Nanobody mutations against a RelE/StbE-family toxin from Planctomycetia

The target is a type II toxin-antitoxin system mRNA interferase toxin of the RelE/StbE family, from Planctomycetia.

Target sequence: MAKLPNSFRSRNRTTKDFRDLFARLPRRIQELTRSACVLFDADPDHPSLRHHKLDDLKKASHLPDSFSVSITMQYRAIYFVDNNGINVWYWIGTHADCDTFTGKK

Starting nanobody, numbered sequentially along the chain: QVQLVESGGGLVQAGGSLRLSCTASGRTSSIYLMAWFRQAPGKEREFLATVMWGSGNTYYMDSVKGRFTISRDKGKNTVYLQMDSLKPEDTAVYYCTAYLGWPTGEGYWGQGTQVTVSS

Backbone model:
Amino acid sequence: MAKLPNSFRSRNRTTKDFRDLFARLPRRIQELTRSACVLFDADPDHPSLRHHKLDDLKKASHLPDSFSVSITMQYRAIYFVDNNGINVWYWIGTHADCDTFTGKK
Amino acid sequence: QVQLVESGGGLVQAGGSLRLSCTASGRTSSIYLMAWFRQAPGKEREFLATVMWGSGNTYYMDSVKGRFTISRDKGKNTVYLQMDSLKPEDTAVYYCTAYLGWPTGEGYWGQGTQVTVSS
């Protein structure tokens, strides 16, 4: 029986803009974001993530083919999939700011 | 470059308790969290809990909240999982992980330790 490899690499990257937004979050939210990354790596379809593709609304500021993941009920993060299949996280903020960013408000 | 060794598994009766340990060695300076997973036969690997290496703050999945407690000892490079009120459905191989290098994300698995809960 073959053993599992002892190391792995995440298929996730962040942009500078994401890291700047992340750095401004409360410390508890920063920690929960890191924990949510573990859950996302293991099971991106877990119900607590409320993972879904974003609509391309006319007034939206997000990139086409973007996806949303919940960190908490009040915070969300957004990524797109690049040409190599890597999830590139480029936005994080409150639910209210997410609604504005995605054109729902 | 990081090795993880779990210990503390075994056979226990339902309602009993076990404490698992996982010690990290090698290039451990970049660890930002450690976590526990488990895998029962025929099931997918299940995330259970994390502990932030710096702050010691924790996060739990609802399935184990209140029964399991994750903690760490930075001086020993060790994470623990205290498991109380064990049920037969907790029977699984338990794996610890260490996550390094966020945002680029690099992780390591231990070899696993068997927990068997008899009724």

The structures and binding effects worked through here are computational predictions; none of them has been measured in a laboratory.

Problem. The first incumbent, meaning the best design so far, is the starting nanobody. A candidate carries Y99R, in CDR3. Up, down, or flat: predicted binding after Y99R?

Solution. Down, by prediction, so the starting nanobody stays the incumbent. The model cannot place either version on the target with confidence, so there are no reliable contacts at Tyr99 or Arg99 to compare. The mutation swaps a neutral aromatic ring for a positive charge, but the contacts do not explain the drop.

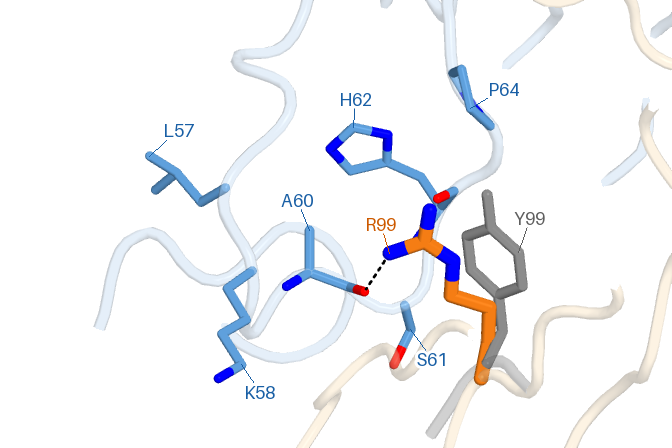
Y99R in close-up, with the old binder laid onto the new pose: old side chain gray, new one orange, and target residues including Leu57, Lys58 and His62 blue. Throughout, dashed lines are the polar contacts of just the one model drawn; the text follows the consensus of the predictions, so the two can differ.

Problem. The next candidate carries G107T + Y108W, neighbors in CDR3. Gain, loss or no change in predicted binding from G107T + Y108W?

Solution. A predicted loss; the incumbent stays. Again neither version has a trustworthy placement, so no contact of Thr107 or Trp108 can be cited. The pair was tried together, and nothing separates the added bulk at 107 from the larger ring at 108.

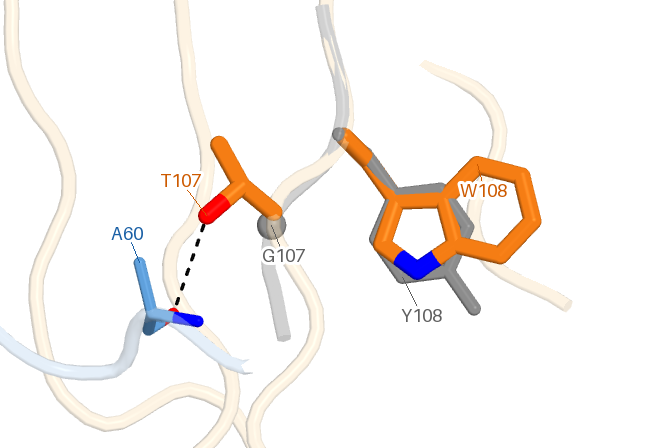
G107T + Y108W in close-up, with the old binder laid onto the new pose and the target's Ala60 drawn.

Problem. Now G105Q + Y108M, both in CDR3. Explain what G105Q + Y108M does to the predicted binding of the nanobody.

Solution. It is expected to impair binding, and the incumbent is kept. Gln105 brings a polar side chain where glycine has none, and Met108 trades an aromatic ring for a flexible chain. With no dependable pose before or after, the cause stays open, as does each mutation's share.

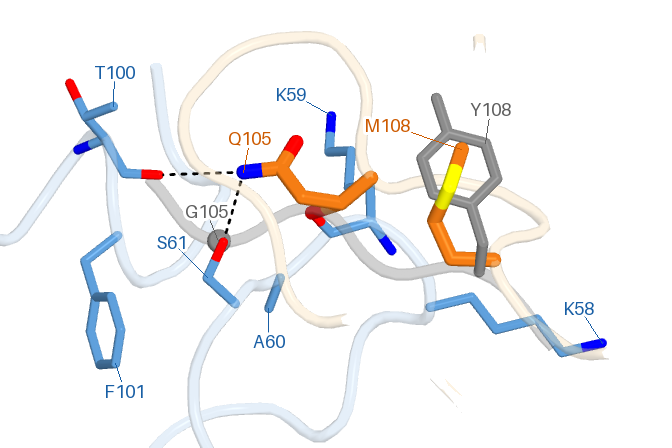
G105Q + Y108M in close-up, with the old binder laid onto the new pose and target residues including Lys58, Lys59 and Phe101 drawn.

Problem. A candidate combines T58I, in CDR2, with G105K, in CDR3. Would you expect T58I + G105K to destabilise the nanobody–toxin complex?

Solution. Yes, the complex is predicted to be less stable, and the incumbent holds. One mutation adds a greasy side chain, the other a long positive one. Neither position has a confidently modelled contact in either version, so the loss cannot be assigned to one of them.

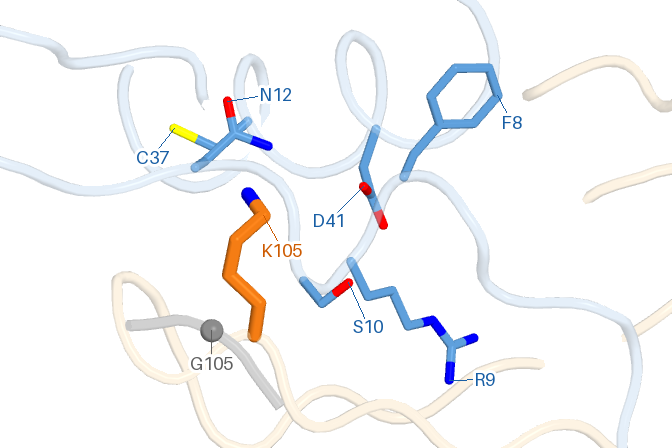
G105K in close-up, with target residues including Phe8, Arg9 and Ser10 drawn.

Problem. Y32D changes a tyrosine in CDR1. Up, down, or flat: predicted binding after Y32D?

Solution. Up, and by a large predicted margin: this candidate becomes the incumbent. Tyr32 had no reliable contact, whereas Asp32 is modelled in a salt bridge with the target's Arg34. Opposite charges attract, which is a likely reason for the gain, and as the only mutation here it can take the credit.

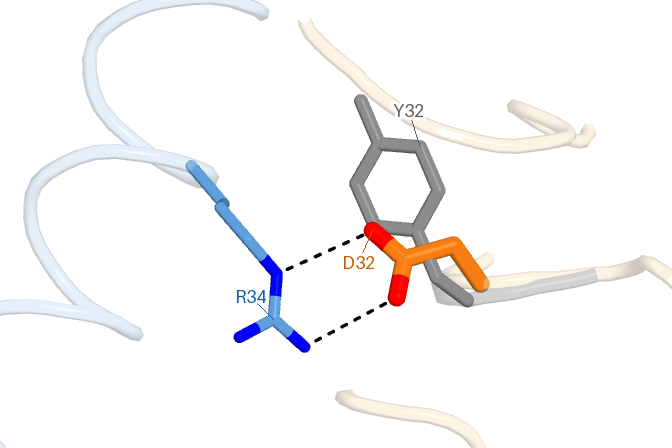
Y32D in close-up, with the target's Arg34 drawn.

Problem. From the new incumbent, a candidate carries D32Y in CDR1 and Y108P in CDR3. Gain, loss or no change in predicted binding from D32Y + Y108P?

Solution. A large predicted loss, so the incumbent remains. The salt bridge between Asp32 and the target's Arg34 goes, as does the packing of Tyr108 against the target's Ser7, and the confident placement goes with them. D32Y alone would restore the starting nanobody, so it probably accounts for much of the fall; what Y108P adds cannot be told.

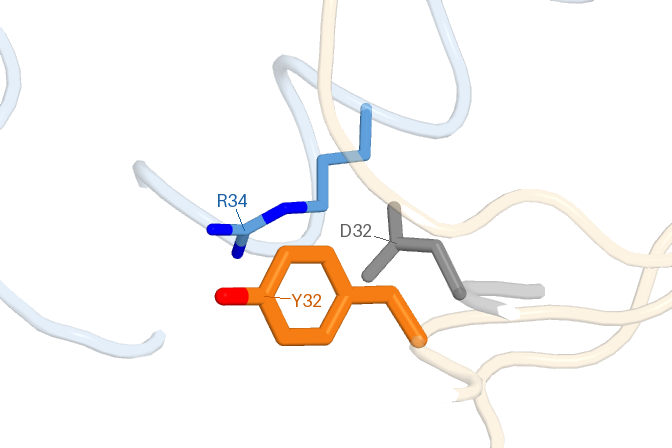
D32Y in close-up, with the target's Arg34 drawn.

Problem. E106W replaces a glutamate in CDR3. Explain what E106W does to the predicted binding of the nanobody.

Solution. It is predicted to impair binding severely, and the incumbent stays. Glu106 forms a salt bridge with the target's Arg9; with Trp106 the model no longer finds a confident pose. A large neutral ring cannot offer the negative charge that suits an arginine, which may be part of the reason, along with its bulk.

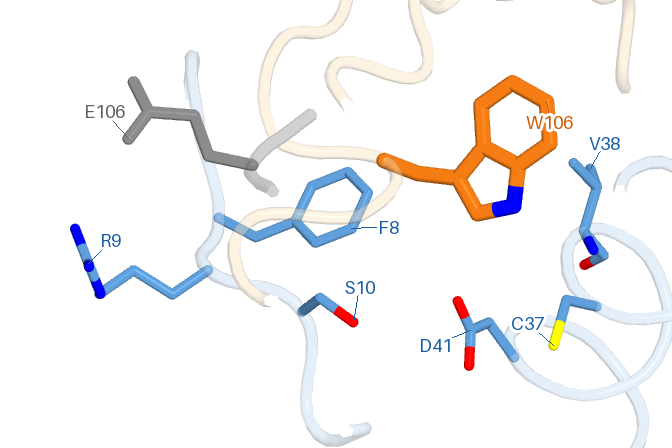
E106W in close-up, with the variant laid onto the earlier design's pose and target residues including Phe8, Arg9 and Ser10 drawn.

Problem. Y108K puts a lysine near the end of CDR3. Would you expect Y108K to destabilise the nanobody–toxin complex?

Solution. Yes, the complex is predicted to be far less stable, and the incumbent is unchanged. Tyr108 packs against the target's Ser7, and Lys108 leaves no confident pose in which to look for a replacement contact. Lysine lacks the aromatic face of tyrosine and adds a charge, a plausible cause of the loss.

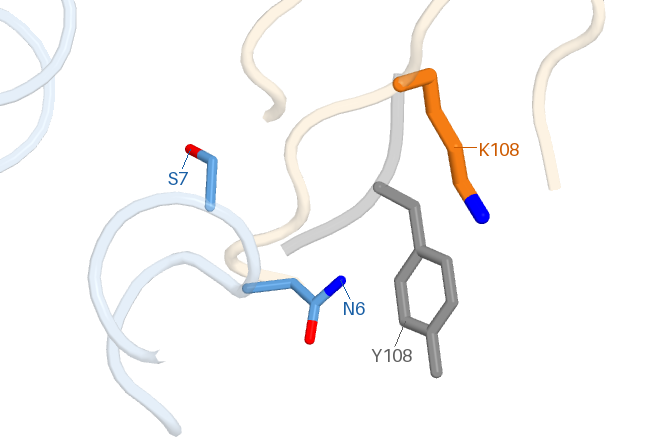
Y108K in close-up, with the target's Asn6 and Ser7 drawn.

Problem. A candidate pairs T58A, in CDR2, with P103L, in CDR3. Up, down, or flat: predicted binding after T58A + P103L?

Solution. Up, by a clear predicted step, and the pair is carried forward in a new incumbent. Residue 58 makes no lasting contact with the target before or after. At 103 the backbone hydrogen bond to the target's Ser10 survives, while packing grows from Thr14 alone to Asn12, Thr14, Cys37 and Trp89. The salt bridge from Glu106 to Arg9 is lost, yet the candidate still improves. The greasy reach of Leu103 is the likelier source, though the two mutations were never separated.

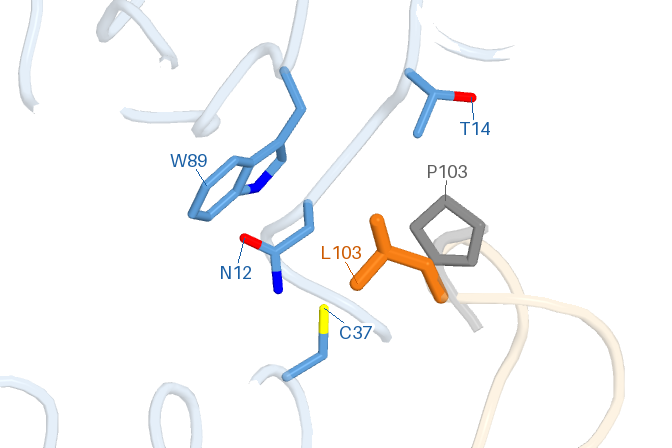
P103L in close-up, with the target's Asn12, Thr14, Cys37 and Trp89 drawn.

Problem. Next comes G54D, in CDR2, with Y99R, in CDR3. Gain, loss or no change in predicted binding from G54D + Y99R?

Solution. A clear predicted gain, and both mutations enter the new incumbent. Gly54 touched nothing steadily; Asp54 forms a salt bridge with the target's Arg34, although it also sits near the like-charged Glu31. Arg99 keeps the packing on Phe8 but gives up Val38. Elsewhere Met52 now packs on Ser35, while Leu103 loses Thr14 and Gly105 loses its backbone hydrogen bond with Ser10. The new salt bridge probably helps, but the pair hides each mutation's share.

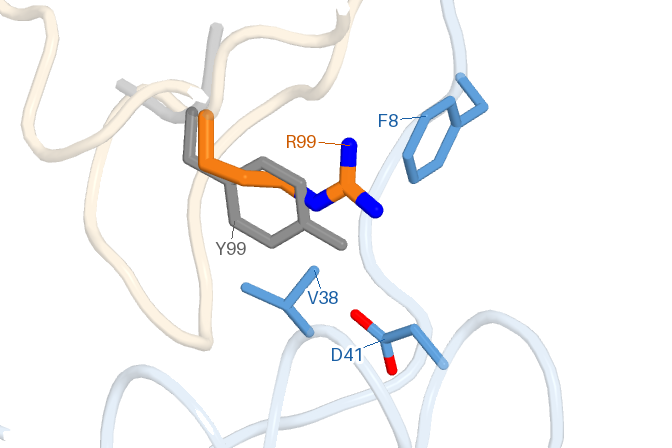
Y99R in close-up, with the target's Phe8, Val38 and Asp41 drawn.

Problem. L33F + A35V enlarges two side chains in CDR1. Explain what L33F + A35V does to the predicted binding of the nanobody.

Solution. It is expected to impair binding badly, and the incumbent stands. Leu33 packs on the target's Arg34 and Val38, and Ala35 just grazes Val38; the candidate has no confident pose. Both replacements are still greasy, so added size is a more likely culprit than polarity, though which of the two does the harm is unknown.

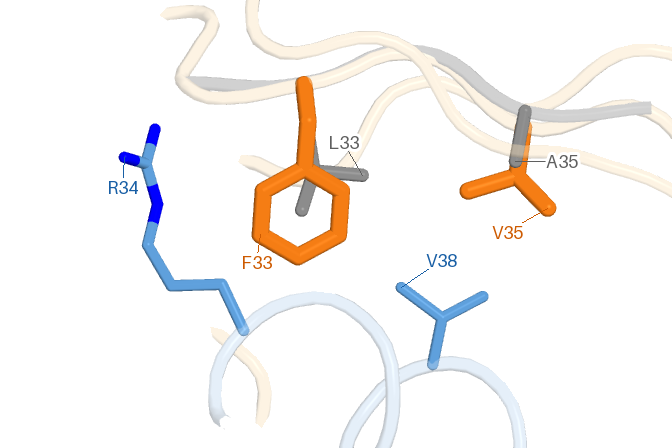
L33F + A35V in close-up, with the variant laid onto the earlier design's pose and the target's Arg34 and Val38 drawn.

Problem. E106D shortens an acidic side chain in CDR3. Would you expect E106D to destabilise the nanobody–toxin complex?

Solution. No, predicted stability stays about the same, and the incumbent is retained. Glu106 has only slight contact with the target's Phe8 and Arg9; Asp106 touches the same two just as lightly, plus Ser10. The negative charge is preserved, which fits the flat result.

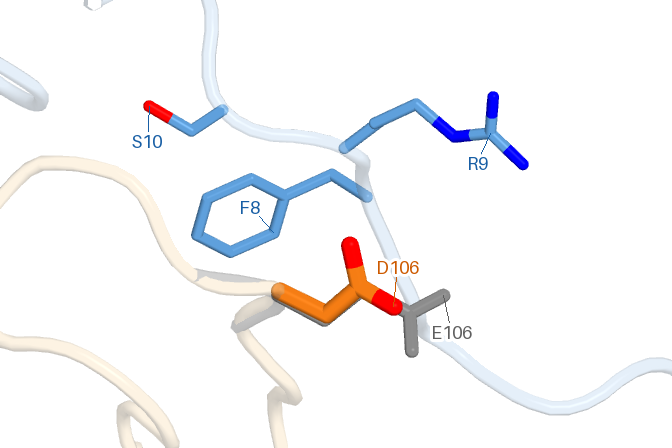
E106D in close-up, with the target's Phe8, Arg9 and Ser10 drawn.

Problem. Y59R alters a tyrosine in CDR2. Up, down, or flat: predicted binding after Y59R?

Solution. Down, by prediction, so the incumbent stays. Tyr59 hydrogen-bonds to the target's Glu31 and packs on Glu31, Leu32 and Ser35; Arg59 keeps only Leu32. Thr50 gains a hydrogen bond to Ser35, but Met52 loses its packing there. Arginine might be expected to pair with Glu31, yet no such salt bridge is modelled, and the lost tyrosine contacts probably cost more than the change returns.

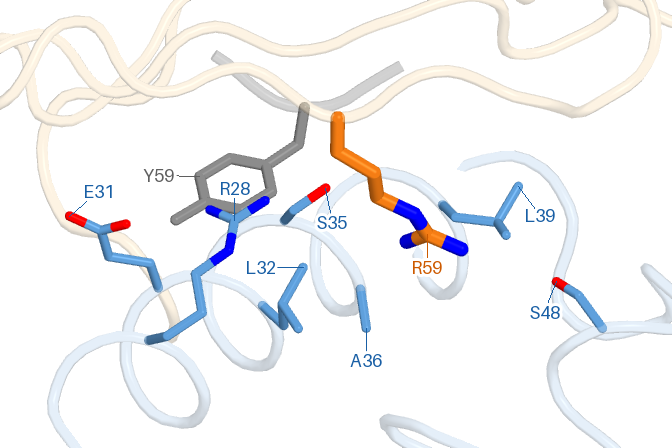
Y59R in close-up, with target residues including Glu31, Leu32 and Ser35 drawn.

Problem. G105T + G107F replaces two glycines in CDR3. Gain, loss or no change in predicted binding from G105T + G107F?

Solution. A large predicted loss, and the incumbent is kept, even though local contacts increase. Thr105 gains a backbone hydrogen bond with the target's Ser10; Phe107 keeps the one with Phe8 and packs on Phe8, Val38 and Asp41. Trp109 also gains packing on Leu4. In exchange, Arg99 leaves Phe8 and its side chain hydrogen-bonds to the backbone of Arg34, Trp102 loses Thr33, and Leu103 loses Asn12. Arg99 now lies close to the like-charged Arg34, which may hurt, but the contacts do not fully explain so large a drop.

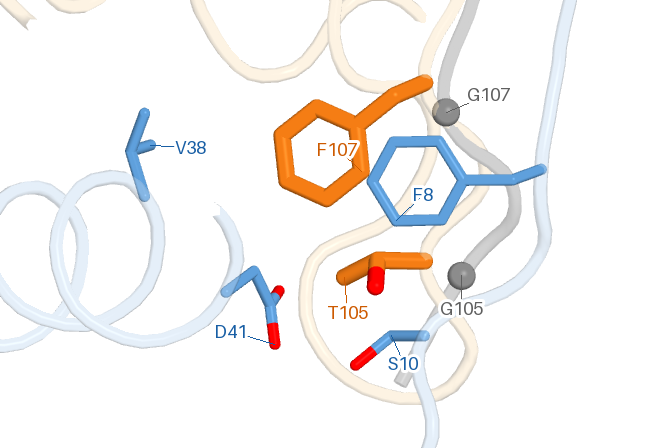
G105T + G107F in close-up, with the target's Phe8, Ser10, Val38 and Asp41 drawn.

Problem. T50K places a lysine in CDR2. Explain what T50K does to the predicted binding of the nanobody.

Solution. It is predicted to impair binding strongly, and the incumbent remains. Thr50 packs on the target's Ser35; Lys50 leaves the model without a confident pose. A long, charged chain is a poor substitute for a small one at a packed spot, which likely explains the loss.

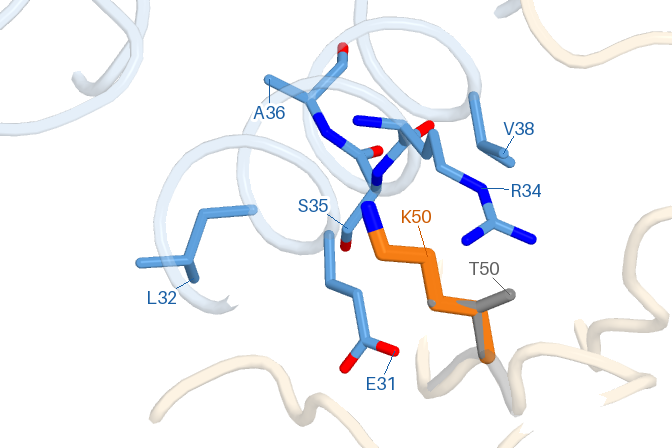
T50K in close-up, with the variant laid onto the earlier design's pose and target residues including Glu31, Arg34 and Ser35 drawn.

Problem. D54E lengthens an acidic side chain in CDR2. Would you expect D54E to destabilise the nanobody–toxin complex?

Solution. Yes, the complex is predicted to be less stable, and the incumbent holds. Asp54 has a salt bridge with the target's Arg34 and lies near Glu31; Glu54 has no lasting contact at all. Asp32 also loses its backbone hydrogen bond to Arg34, while Leu103 regains packing on Thr14. The charge is unchanged, so the extra length is the probable problem.

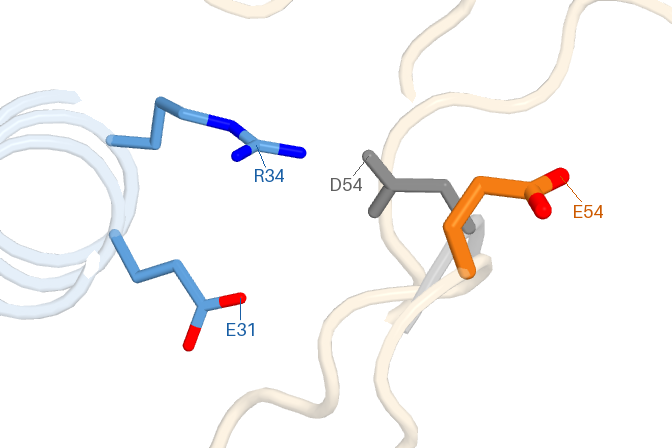
D54E in close-up, with the target's Glu31 and Arg34 drawn.

Problem. A candidate joins S55E, in CDR2, to G105K, in CDR3. Up, down, or flat: predicted binding after S55E + G105K?

Solution. Down, by a large predicted margin, so the incumbent is not replaced. Ser55 hydrogen-bonds to the target's Glu31 and Gly105 lightly touches Ser10; the candidate has no confident pose. A glutamate at 55 would bring a second negative charge toward Glu31, a likely source of repulsion, but G105K may share the blame.

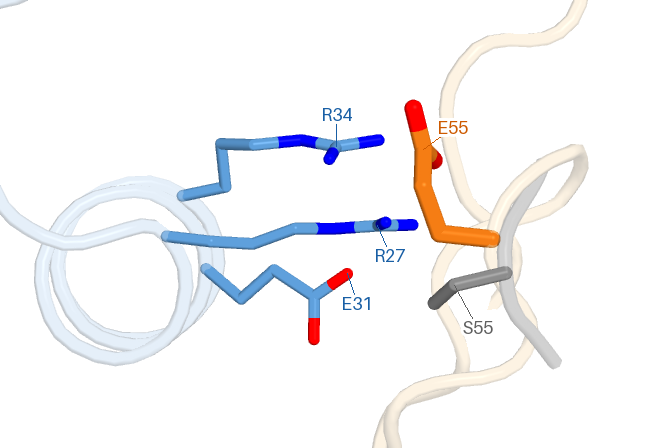
S55E in close-up, with the variant laid onto the earlier design's pose and the target's Arg27, Glu31 and Arg34 drawn.

The overall best is therefore the incumbent that came out of G54D + Y99R. It carries Y32D, G54D, T58A, Y99R and P103L, and is predicted to bind far better than the starting nanobody.

Final nanobody: QVQLVESGGGLVQAGGSLRLSCTASGRTSSIDLMAWFRQAPGKEREFLATVMWDSGNAYYMDSVKGRFTISRDKGKNTVYLQMDSLKPEDTAVYYCTARLGWLTGEGYWGQGTQVTVSS

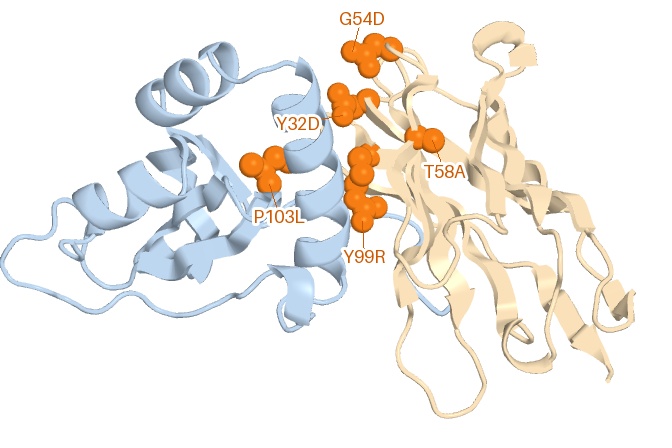
The whole final complex, with the target pale blue, the nanobody pale orange, and the side chains that differ from the start shown as orange spheres.

What does this target want from a binder? The predictions favor acidic side chains facing its Arg34. Aspartate at 32 is the best-supported choice; aspartate at 54 also does better than glutamate, so length matters there as well as charge. Position 106 accepts either acid but not tryptophan.

Around Glu31, the predictions favor polar groups without a negative charge: Tyr59, Ser55 and Asn57 all hydrogen-bond to it. Arginine at 59 does worse, and glutamate at 55 fell in a pair. Position 50 favors small threonine over lysine.

The greasy part of the interface is carried by Leu33, Leu103 and Trp102, with Phe37, Phe47 and Met61 from the framework. Trp102 packs on Phe18, Phe22, Thr33, Arg34 and Cys37, though it was never varied. Leucine at 103 looks better than proline, but it arrived with T58A. Extra bulk at 33 and 35 is best avoided, with the doubt that the two were changed together.

Late in CDR3, tyrosine at 108 is favored over lysine, and glycines at 105 and 107 look safest, though their replacements were only ever tried in pairs. Arginine at 99 remains unsettled: it lowered predicted binding alone in the starting nanobody, then came through in a winning pair.